Target, an anti-sigma factor antagonist from Janibacter: MALTISTSNSNGAVVVHCTGEIDVSTASQLRDAVQQVILGGSRSVAIDMTGVSFMDSTGLGVVVGRLKTLRREGGTLTIAATAERVRRVFEITGLDKVFVLYRDPADAARAAAETTG

Starting antibody Fv: VH: EVQLVQSGAEVKKPGASVKVSCKASGYTFTFLVIHWVRQAPGQGLEWIGGIFREVQLTYYRRKFQGRVTMTADTSTSTVYMELSSLRSEDTAVYYCARLNLLTKDIIFGLKYWGQGTLVTVSS VL: DVQVTQSPSSLSASVGDRVTITCRSSQSHNKDGGKLLVSWYLHKPGKAPQLLIYDNSIRASGVPDRFSGSGSGTDFTLTISSLQPEDFATYYCLQTLGTGMTFGQGTKVEIK

A model of the two together, with the target as the first chain:
Amino acid sequence: MALTISTSNSNGAVVVHCTGEIDVSTASQLRDAVQQVILGGSRSVAIDMTGVSFMDSTGLGVVVGRLKTLRREGGTLTIAATAERVRRVFEITGLDKVFVLYRDPADAARAAAETTG
Amino acid sequence: EVQLVQSGAEVKKPGASVKVSCKASGYTFTFLVIHWVRQAPGQGLEWIGGIFREVQLTYYRRKFQGRVTMTADTSTSTVYMELSSLRSEDTAVYYCARLNLLTKDIIFGLKYWGQGTLVTVSS
Amino acid sequence: DVQVTQSPSSLSASVGDRVTITCRSSQSHNKDGGKLLVSWYLHKPGKAPQLLIYDNSIRASGVPDRFSGSGSGTDFTLTISSLQPEDFATYYCLQTLGTGMTFGQGTKVEIK
Repeated sequence: MALTISTSNSNGAVVVHCTGEIDVSTASQLRDAVQQVILGGSRSVAIDMTGVSFMDSTGLGVVVGRLKTLRREGGTLTIAATAERVRRVFEITGLDKVFVLYRDPADAARAAAETTG
Repeated sequence: EVQLVQSGAEVKKPGASVKVSCKASGYTFTFLVIHWVRQAPGQGLEWIGGIFREVQLTYYRRKFQGRVTMTADTSTSTVYMELSSLRSEDTAVYYCARLNLLTKDIIFGLKYWGQGTLVTVSS
Repeated sequence: DVQVTQSPSSLSASVGDRVTITCRSSQSHNKDGGKLLVSWYLHKPGKAPQLLIYDNSIRASGVPDRFSGSGSGTDFTLTISSLQPEDFATYYCLQTLGTGMTFGQGTKVEIK
């Protein structure tokens, strides 16, 4: 399945919008998109996964790696997701206590900006 | 093939501590999420807690909070469970078990189990 | 902690019988809307537990299709449609809510 990524600025954060599936064949697209946002100087980042129907452990690895990079730089990463299967990946690992999962990307963006700020 | 290999049996006196190791082998692991489960003689399975190595995140059952510590060695795919202030009722076989966070499909269950470690607490 | 009631605690059955084991939880969601997930395990003396069913109803790889899981909310069921000689064991449900896990008390399935 293809993955489509776009970025926008919302509520004081950069939002990385994902649509499709995040797996071994597509996860590098997410990694690279978030890395470019960080290299561009942004430290308040939200990943909008509300358009994501499936995520495997490769996708989880990208999210954890980008979190570590942002934390090292004093930044914040938040996540919005709505598919129950996607949210379960974060819940069973406890990463929902690290990221605080939102259902609305605007809320995730606002939270990222407020925490970094 | 994923294997979990645990340290050997231990005999301890009440009030002592025990540290059981669990080494995951067979793959280079992106993630290691290990849960610990015990079974006392004549009893059912009892969850103790777990650890997510990559973020050093621990989760303990309330009953064990304050007596259990789980740690991970990031260089060796080994996690440890230490239980302190041992009592006779802590005599049990202790298992480590792994969430399957490998490729393709995430299995929301404990698929891979260690062989078990008998811990005996007696005077 | 989630409280779990598994029933029956034991049962006697013959090869070929249909066996039903139930697992009930004190809650179905955490405060963030995360849902309770159930997995089922077979445990024989001297061996590690074996995963049968995860995500309420999905059979693990290599598990015969006579094993099925069902249920939602707080009530979950493991069914063995036609009991085989190798199925005499103790069965446990495991209820997962976030990272927290609670085993049922177990159901020992014995030869009649």

The site centered on two target helices, one bearing Ser57, Val64 and Lys68, the other Arg88, Val89, Ile92 and Thr93. It offered nonpolar surface bordered by charged side chains and loops. Binder residues are marked HC (heavy chain) or LC (light chain) and numbered sequentially along each chain; unmarked residues are the target's. All structures came from modelling, and effects on binding were predicted from them rather than measured.

Step 1 applied HC F31K/LC G98H to the starting design, the first template. HC Phe31 had rested on Leu60, Gly61 and Val64, while LC Gly98 grazed Glu91 and Ile92. The pair was computed to be unfavorable and was discarded. HC Lys31 hydrogen-bonded to Thr58, LC His98 made little contact, and the pose shifted. A charge probably suited the nonpolar patch poorly.

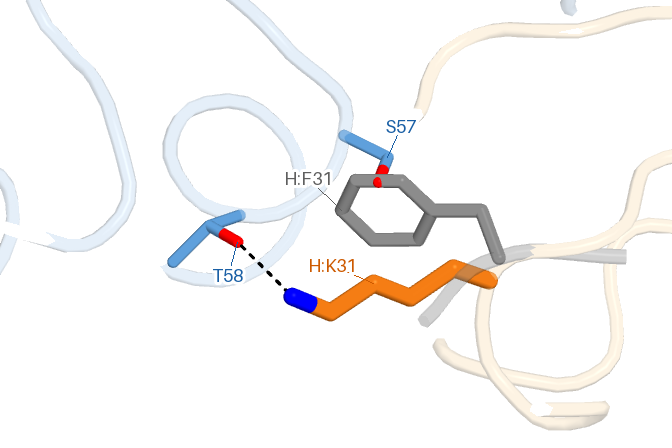
HC F31K near Ser57 and Thr58, with the old binder overlaid on the new pose (old side chain gray, new orange, target residues blue). Here and below, any dashes link polar atoms that lie close in one sampled model; the text goes by what most predictions agree on, which may be fewer bonds.

In step 2, HC K104R/LC T99I replaced a lysine that brushed Phe54 and Asp56 and a threonine lying against Thr93. Computed to be favorable, this design became the template. HC Arg104 formed salt bridges with Glu21 and Asp23 and packed against Phe54. LC Ile99 covered Thr93 and Gly94 and made a backbone hydrogen bond to Glu91. Arginine's broad charged group plausibly suited the paired carboxylates, although neither mutation was tested alone.

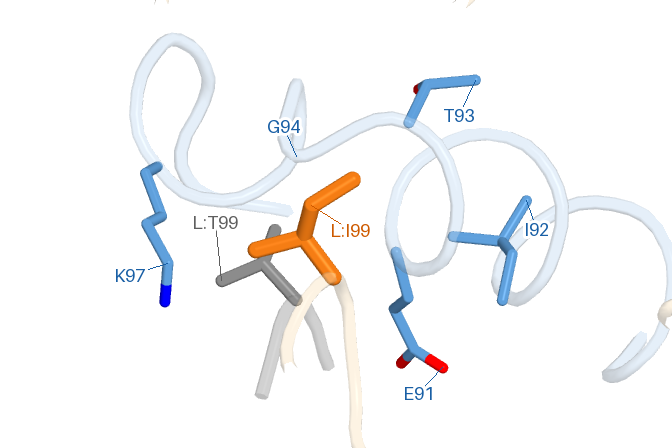
LC T99I beside Glu91, Thr93 and Gly94.

Step 3, LC D32N/G34V, changed an aspartate near the like-charged Asp96 and a glycine that scarcely reached Glu91. The computed effect was neutral, and the template stood. LC Asn32 held no stable contact, and LC Val34 leaned on Glu91. Removing the apparent repulsion brought no evident net benefit.

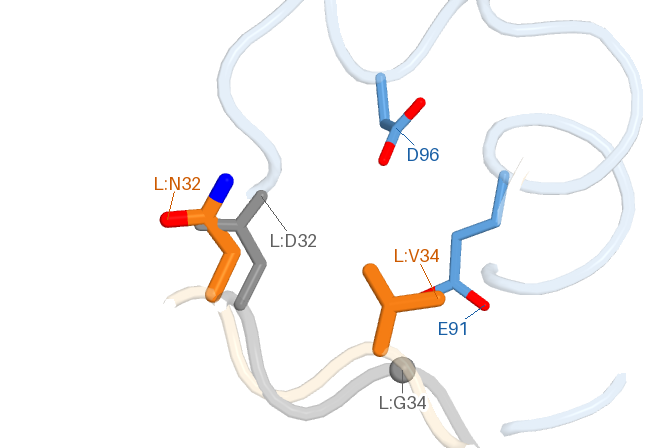
LC D32N/G34V with Glu91 and Asp96.

Step 4 introduced HC T103G/I106L. The threonine's backbone had hydrogen-bonded to Asp56, and the isoleucine had touched Phe54 and Asp56. The result was computed to be favorable, so both mutations joined the template. The new residues kept the same partners; elsewhere HC Val55 reached Val64 and LC Ile99 lost its backbone bond. These contacts did not readily explain the gain.

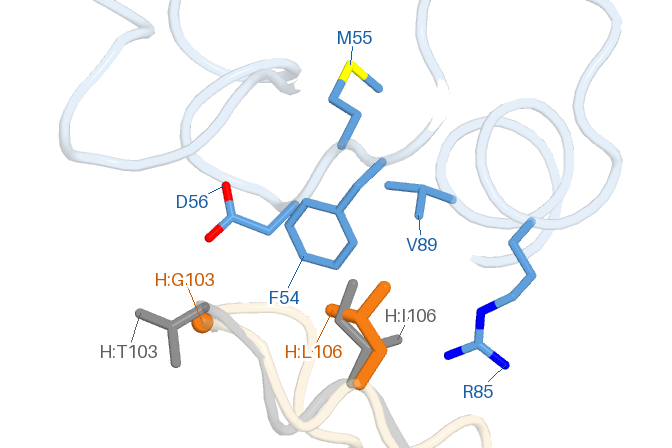
HC T103G/I106L near Phe54, Asp56 and Val89.

HC Y59L/G103R, in step 5, altered a tyrosine resting on Gly94 and Lys97 and the glycine bonded to Asp56. The computed outcome was unfavorable, and neither was kept. HC Leu59 lost contact. HC Arg103 paired with Glu21 and Asp23, but HC Arg104 gave up those same bridges, suggesting that the second arginine merely displaced the first.

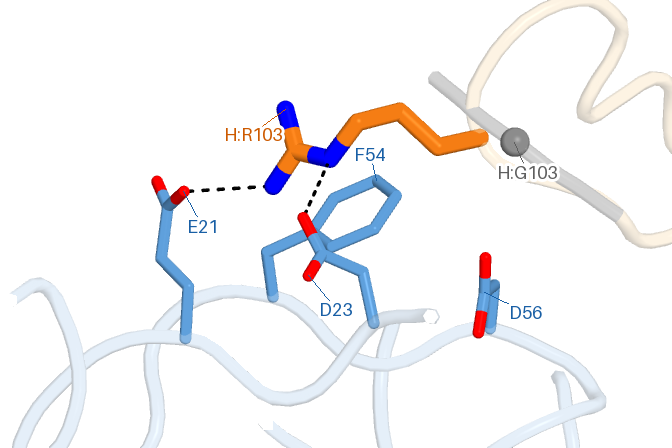
HC G103R with Glu21, Asp23, Phe54 and Asp56.

Step 6 made HC R104V/L106W, replacing the arginine bridged to Glu21 and Asp23 and the leucine against Phe54 and Asp56. This pair was computed to be strongly unfavorable and was dropped. HC Val104 made no lasting contact, while HC Trp106 lay on Phe54 and Val89. The lost salt bridges were a likely cause, though tryptophan's bulk may also have disturbed the loop.

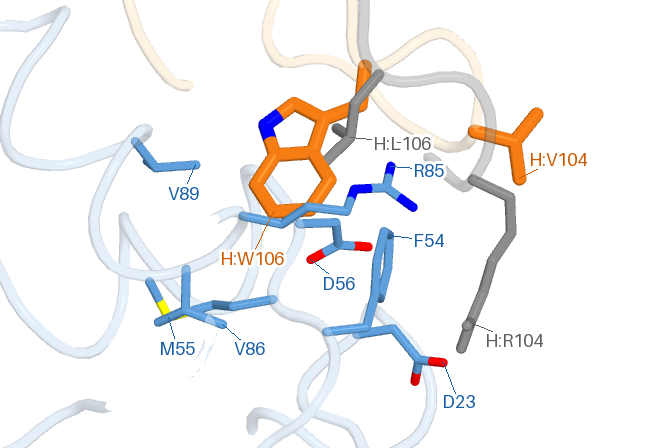
HC R104V/L106W among Asp23, Phe54, Asp56 and Val89.

In step 7, HC L106M/LC I99Q changed the same leucine and the isoleucine covering Thr93 and Gly94. The combination was computed to be unfavorable, leaving the template unchanged. HC Met106 retained both partners and added Val89, whereas LC Gln99 moved to Lys97. Two flexible side chains may have cost more to order than their contacts repaid.

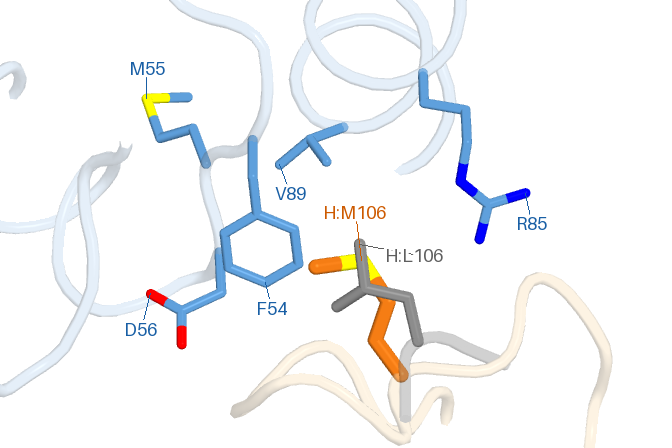
HC L106M beside Phe54, Asp56 and Val89.

Step 8, LC I99S/G100S, replaced that isoleucine on Thr93 and Gly94 together with a glycine lacking any stable contact. The computed effect was negligible, and the template was retained. LC Ser99 hydrogen-bonded to Lys97 and, backbone to backbone, to Glu91; LC Ser100 stayed unengaged. Polar bonds apparently could stand in for isoleucine's packing.

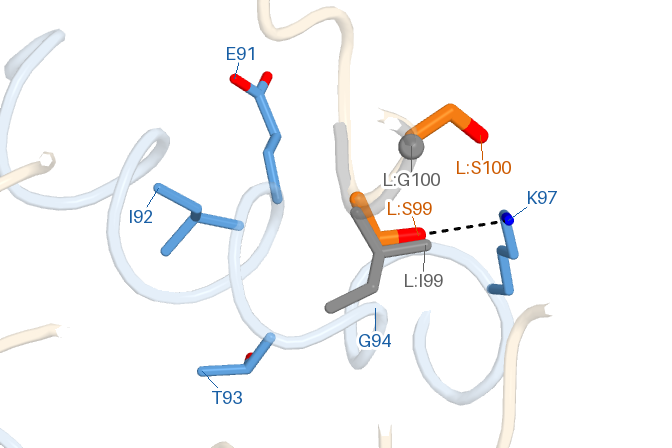
LC I99S/G100S near Glu91, Thr93 and Lys97.

Step 9 tested LC D55G/I99L. The aspartate had formed salt bridges with Arg85 and Arg88, and the isoleucine had lain on Thr93 and Gly94. Computed to be strongly unfavorable, the variant was set aside. LC Leu99 preserved the packing, but LC Gly55 lost touch with the target, making the missing charge pairs the likelier cause.

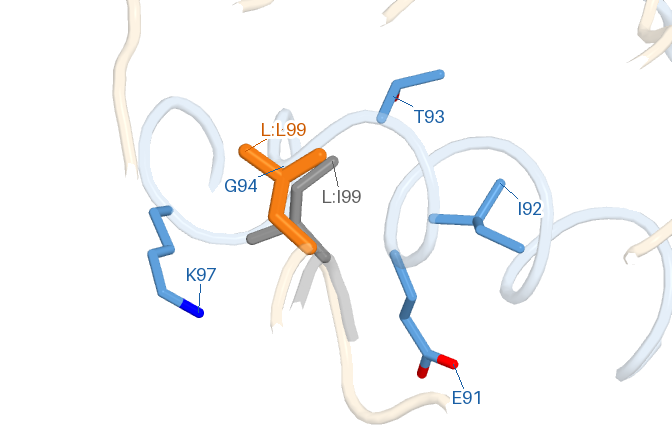
LC I99L with Thr93 and Gly94.

In step 10, HC V33S/LC D55T exchanged a valine touching Thr93 and the same bridging aspartate. The mutations were computed to be unfavorable and were not retained. HC Ser33 disengaged, and LC Thr55 only skimmed Arg88. A neutral hydroxyl was probably a poor substitute for a carboxylate facing two arginines, although the lost valine packing could also have mattered.

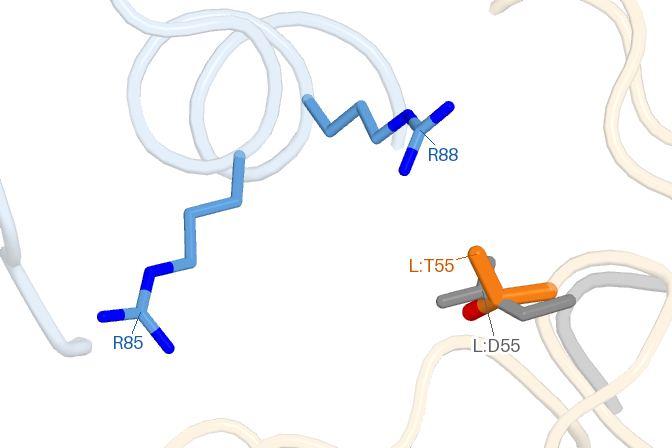
LC D55T near Arg85 and Arg88.

Step 11 combined HC F108P/LC G34Q. The phenylalanine had spanned Arg88, Val89 and Ile92, while the glycine grazed Glu91. The computed effect was strongly unfavorable, so the template stayed. HC Pro108 held only Arg88, and LC Thr96 left Ile92, although LC Gln34 touched Glu91 and hydrogen-bonded to Asp96. Proline likely left nonpolar surface uncovered and may have distorted the loop.

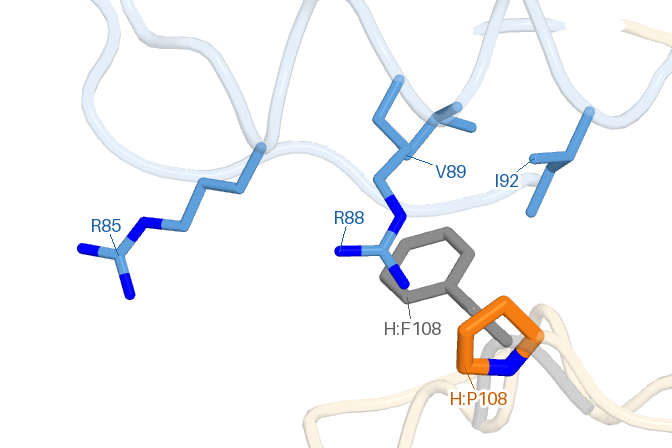
HC F108P beside Arg88, Val89 and Ile92.

HC F31V/V55L followed in step 12. In the template, the phenylalanine lay on Gly61 and Val64, and the valine on Val64. The pair was computed to be favorable and gave the new template. HC Val31 settled on Ser57 and Gly61, and HC Leu55 on Val64 and Lys68. HC Phe52 and HC Glu54 also reached Val64, and the glutamate formed a salt bridge with Lys68. Redistributing nonpolar bulk perhaps let the loop carrying HC Leu55 fit this helix more closely.

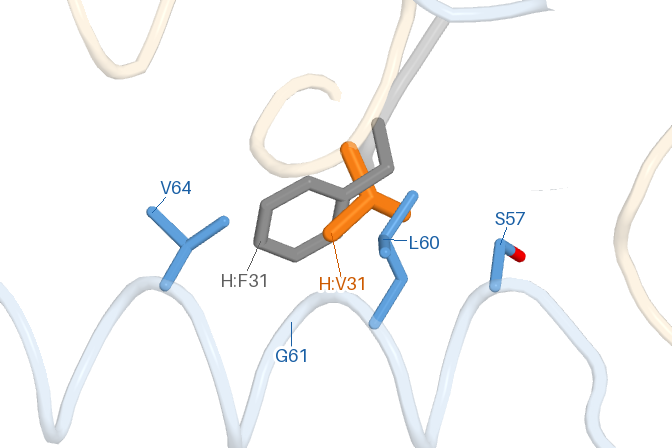
HC F31V with Ser57, Leu60, Gly61 and Val64.

Step 13 introduced HC L101N/LC I99Q. The leucine had packed against Ile92 with its backbone bonded to Ser57; the isoleucine had contacted Glu91, Thr93 and Gly94. This variant was computed to be strongly unfavorable and was discarded. HC Asn101 lost its hold, LC Gln99 made only glancing contacts, and HC Gly103 and HC Leu106 both left Asp56. The leucine may have anchored its whole loop, though the glutamine could have shared the blame.

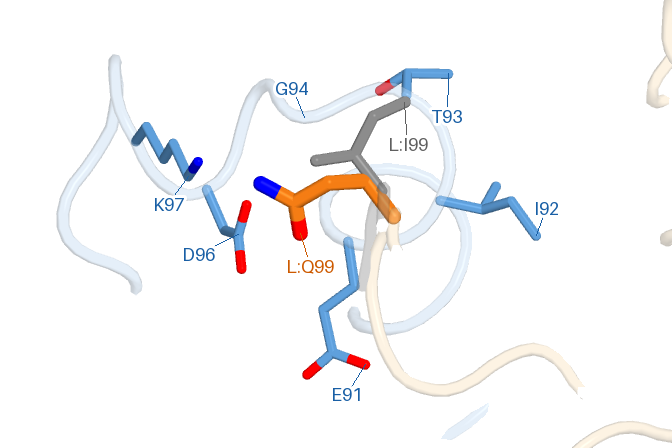
LC I99Q near Glu91, Ile92, Gly94 and Lys97.

In step 14, HC Y59W/LC G34K replaced a tyrosine that hydrogen-bonded to the Gly94 backbone and lay on Gly94 and Lys97, along with the glycine grazing Glu91. The pair was computed to be roughly neutral and was not adopted. HC Trp59 kept only Lys97, LC Lys34 touched Glu91 and bridged to Asp96, and HC Glu54 traded its Lys68 salt bridge for a backbone hydrogen bond. Gains and losses presumably balanced.

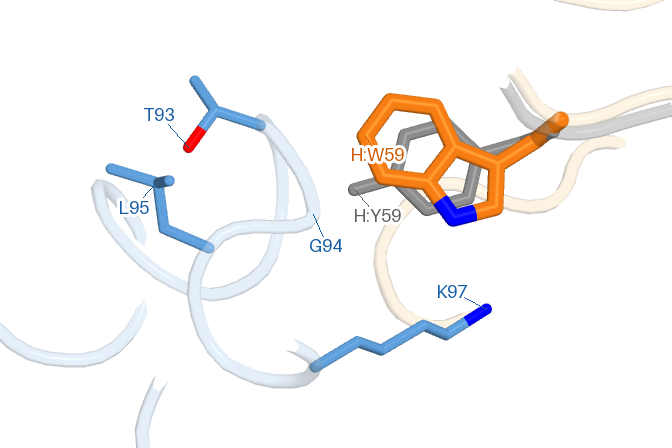
HC Y59W beside Gly94 and Lys97.

The best design was the template from step 12, carrying HC F31V/V55L/T103G/K104R/I106L and LC T99I. It was computed to be far more favorable than the start, with a confidently predicted interface.

Final sequence: VH: EVQLVQSGAEVKKPGASVKVSCKASGYTFTVLVIHWVRQAPGQGLEWIGGIFRELQLTYYRRKFQGRVTMTADTSTSTVYMELSSLRSEDTAVYYCARLNLLGRDLIFGLKYWGQGTLVTVSS VL: DVQVTQSPSSLSASVGDRVTITCRSSQSHNKDGGKLLVSWYLHKPGKAPQLLIYDNSIRASGVPDRFSGSGSGTDFTLTISSLQPEDFATYYCLQTLGIGMTFGQGTKVEIK

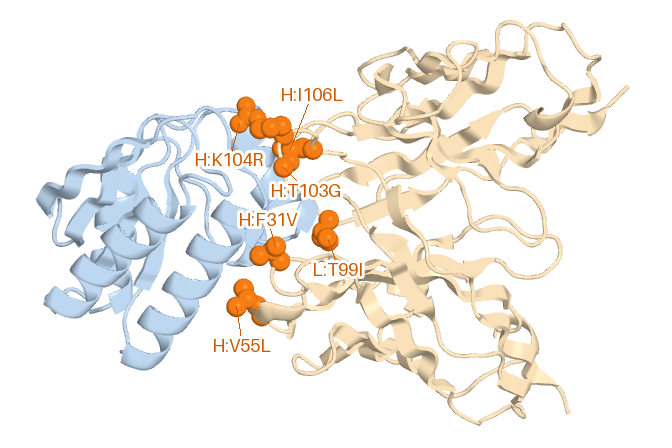
The final complex, with the target pale blue, the binder pale orange and side chains that differ from the start as orange spheres.

Because mutations came in pairs, the preferences of single positions remained inferences. The predictions favored nonpolar cover for both helices: HC Leu101 and HC Phe108 around Ile92, HC Val33 on Thr93, and moderate aliphatic side chains at HC 31 and HC 55 along Ser57 to Lys68. At the rim they favored complementary charges, with HC Arg104 facing Glu21 and Asp23, LC Asp55 facing Arg88, and HC Glu54 facing Lys68. Glycine at HC 103 with leucine at HC 106 suited the loop over Phe54 and Asp56, an aromatic ring suited HC 59, and LC 99 accepted isoleucine or serine. The changes to avoid, by these predictions, were polar replacements at the nonpolar anchors, proline at HC 108, glutamine at LC 99, a competing arginine at HC 103, and loss of the charge at HC 104 or LC 55.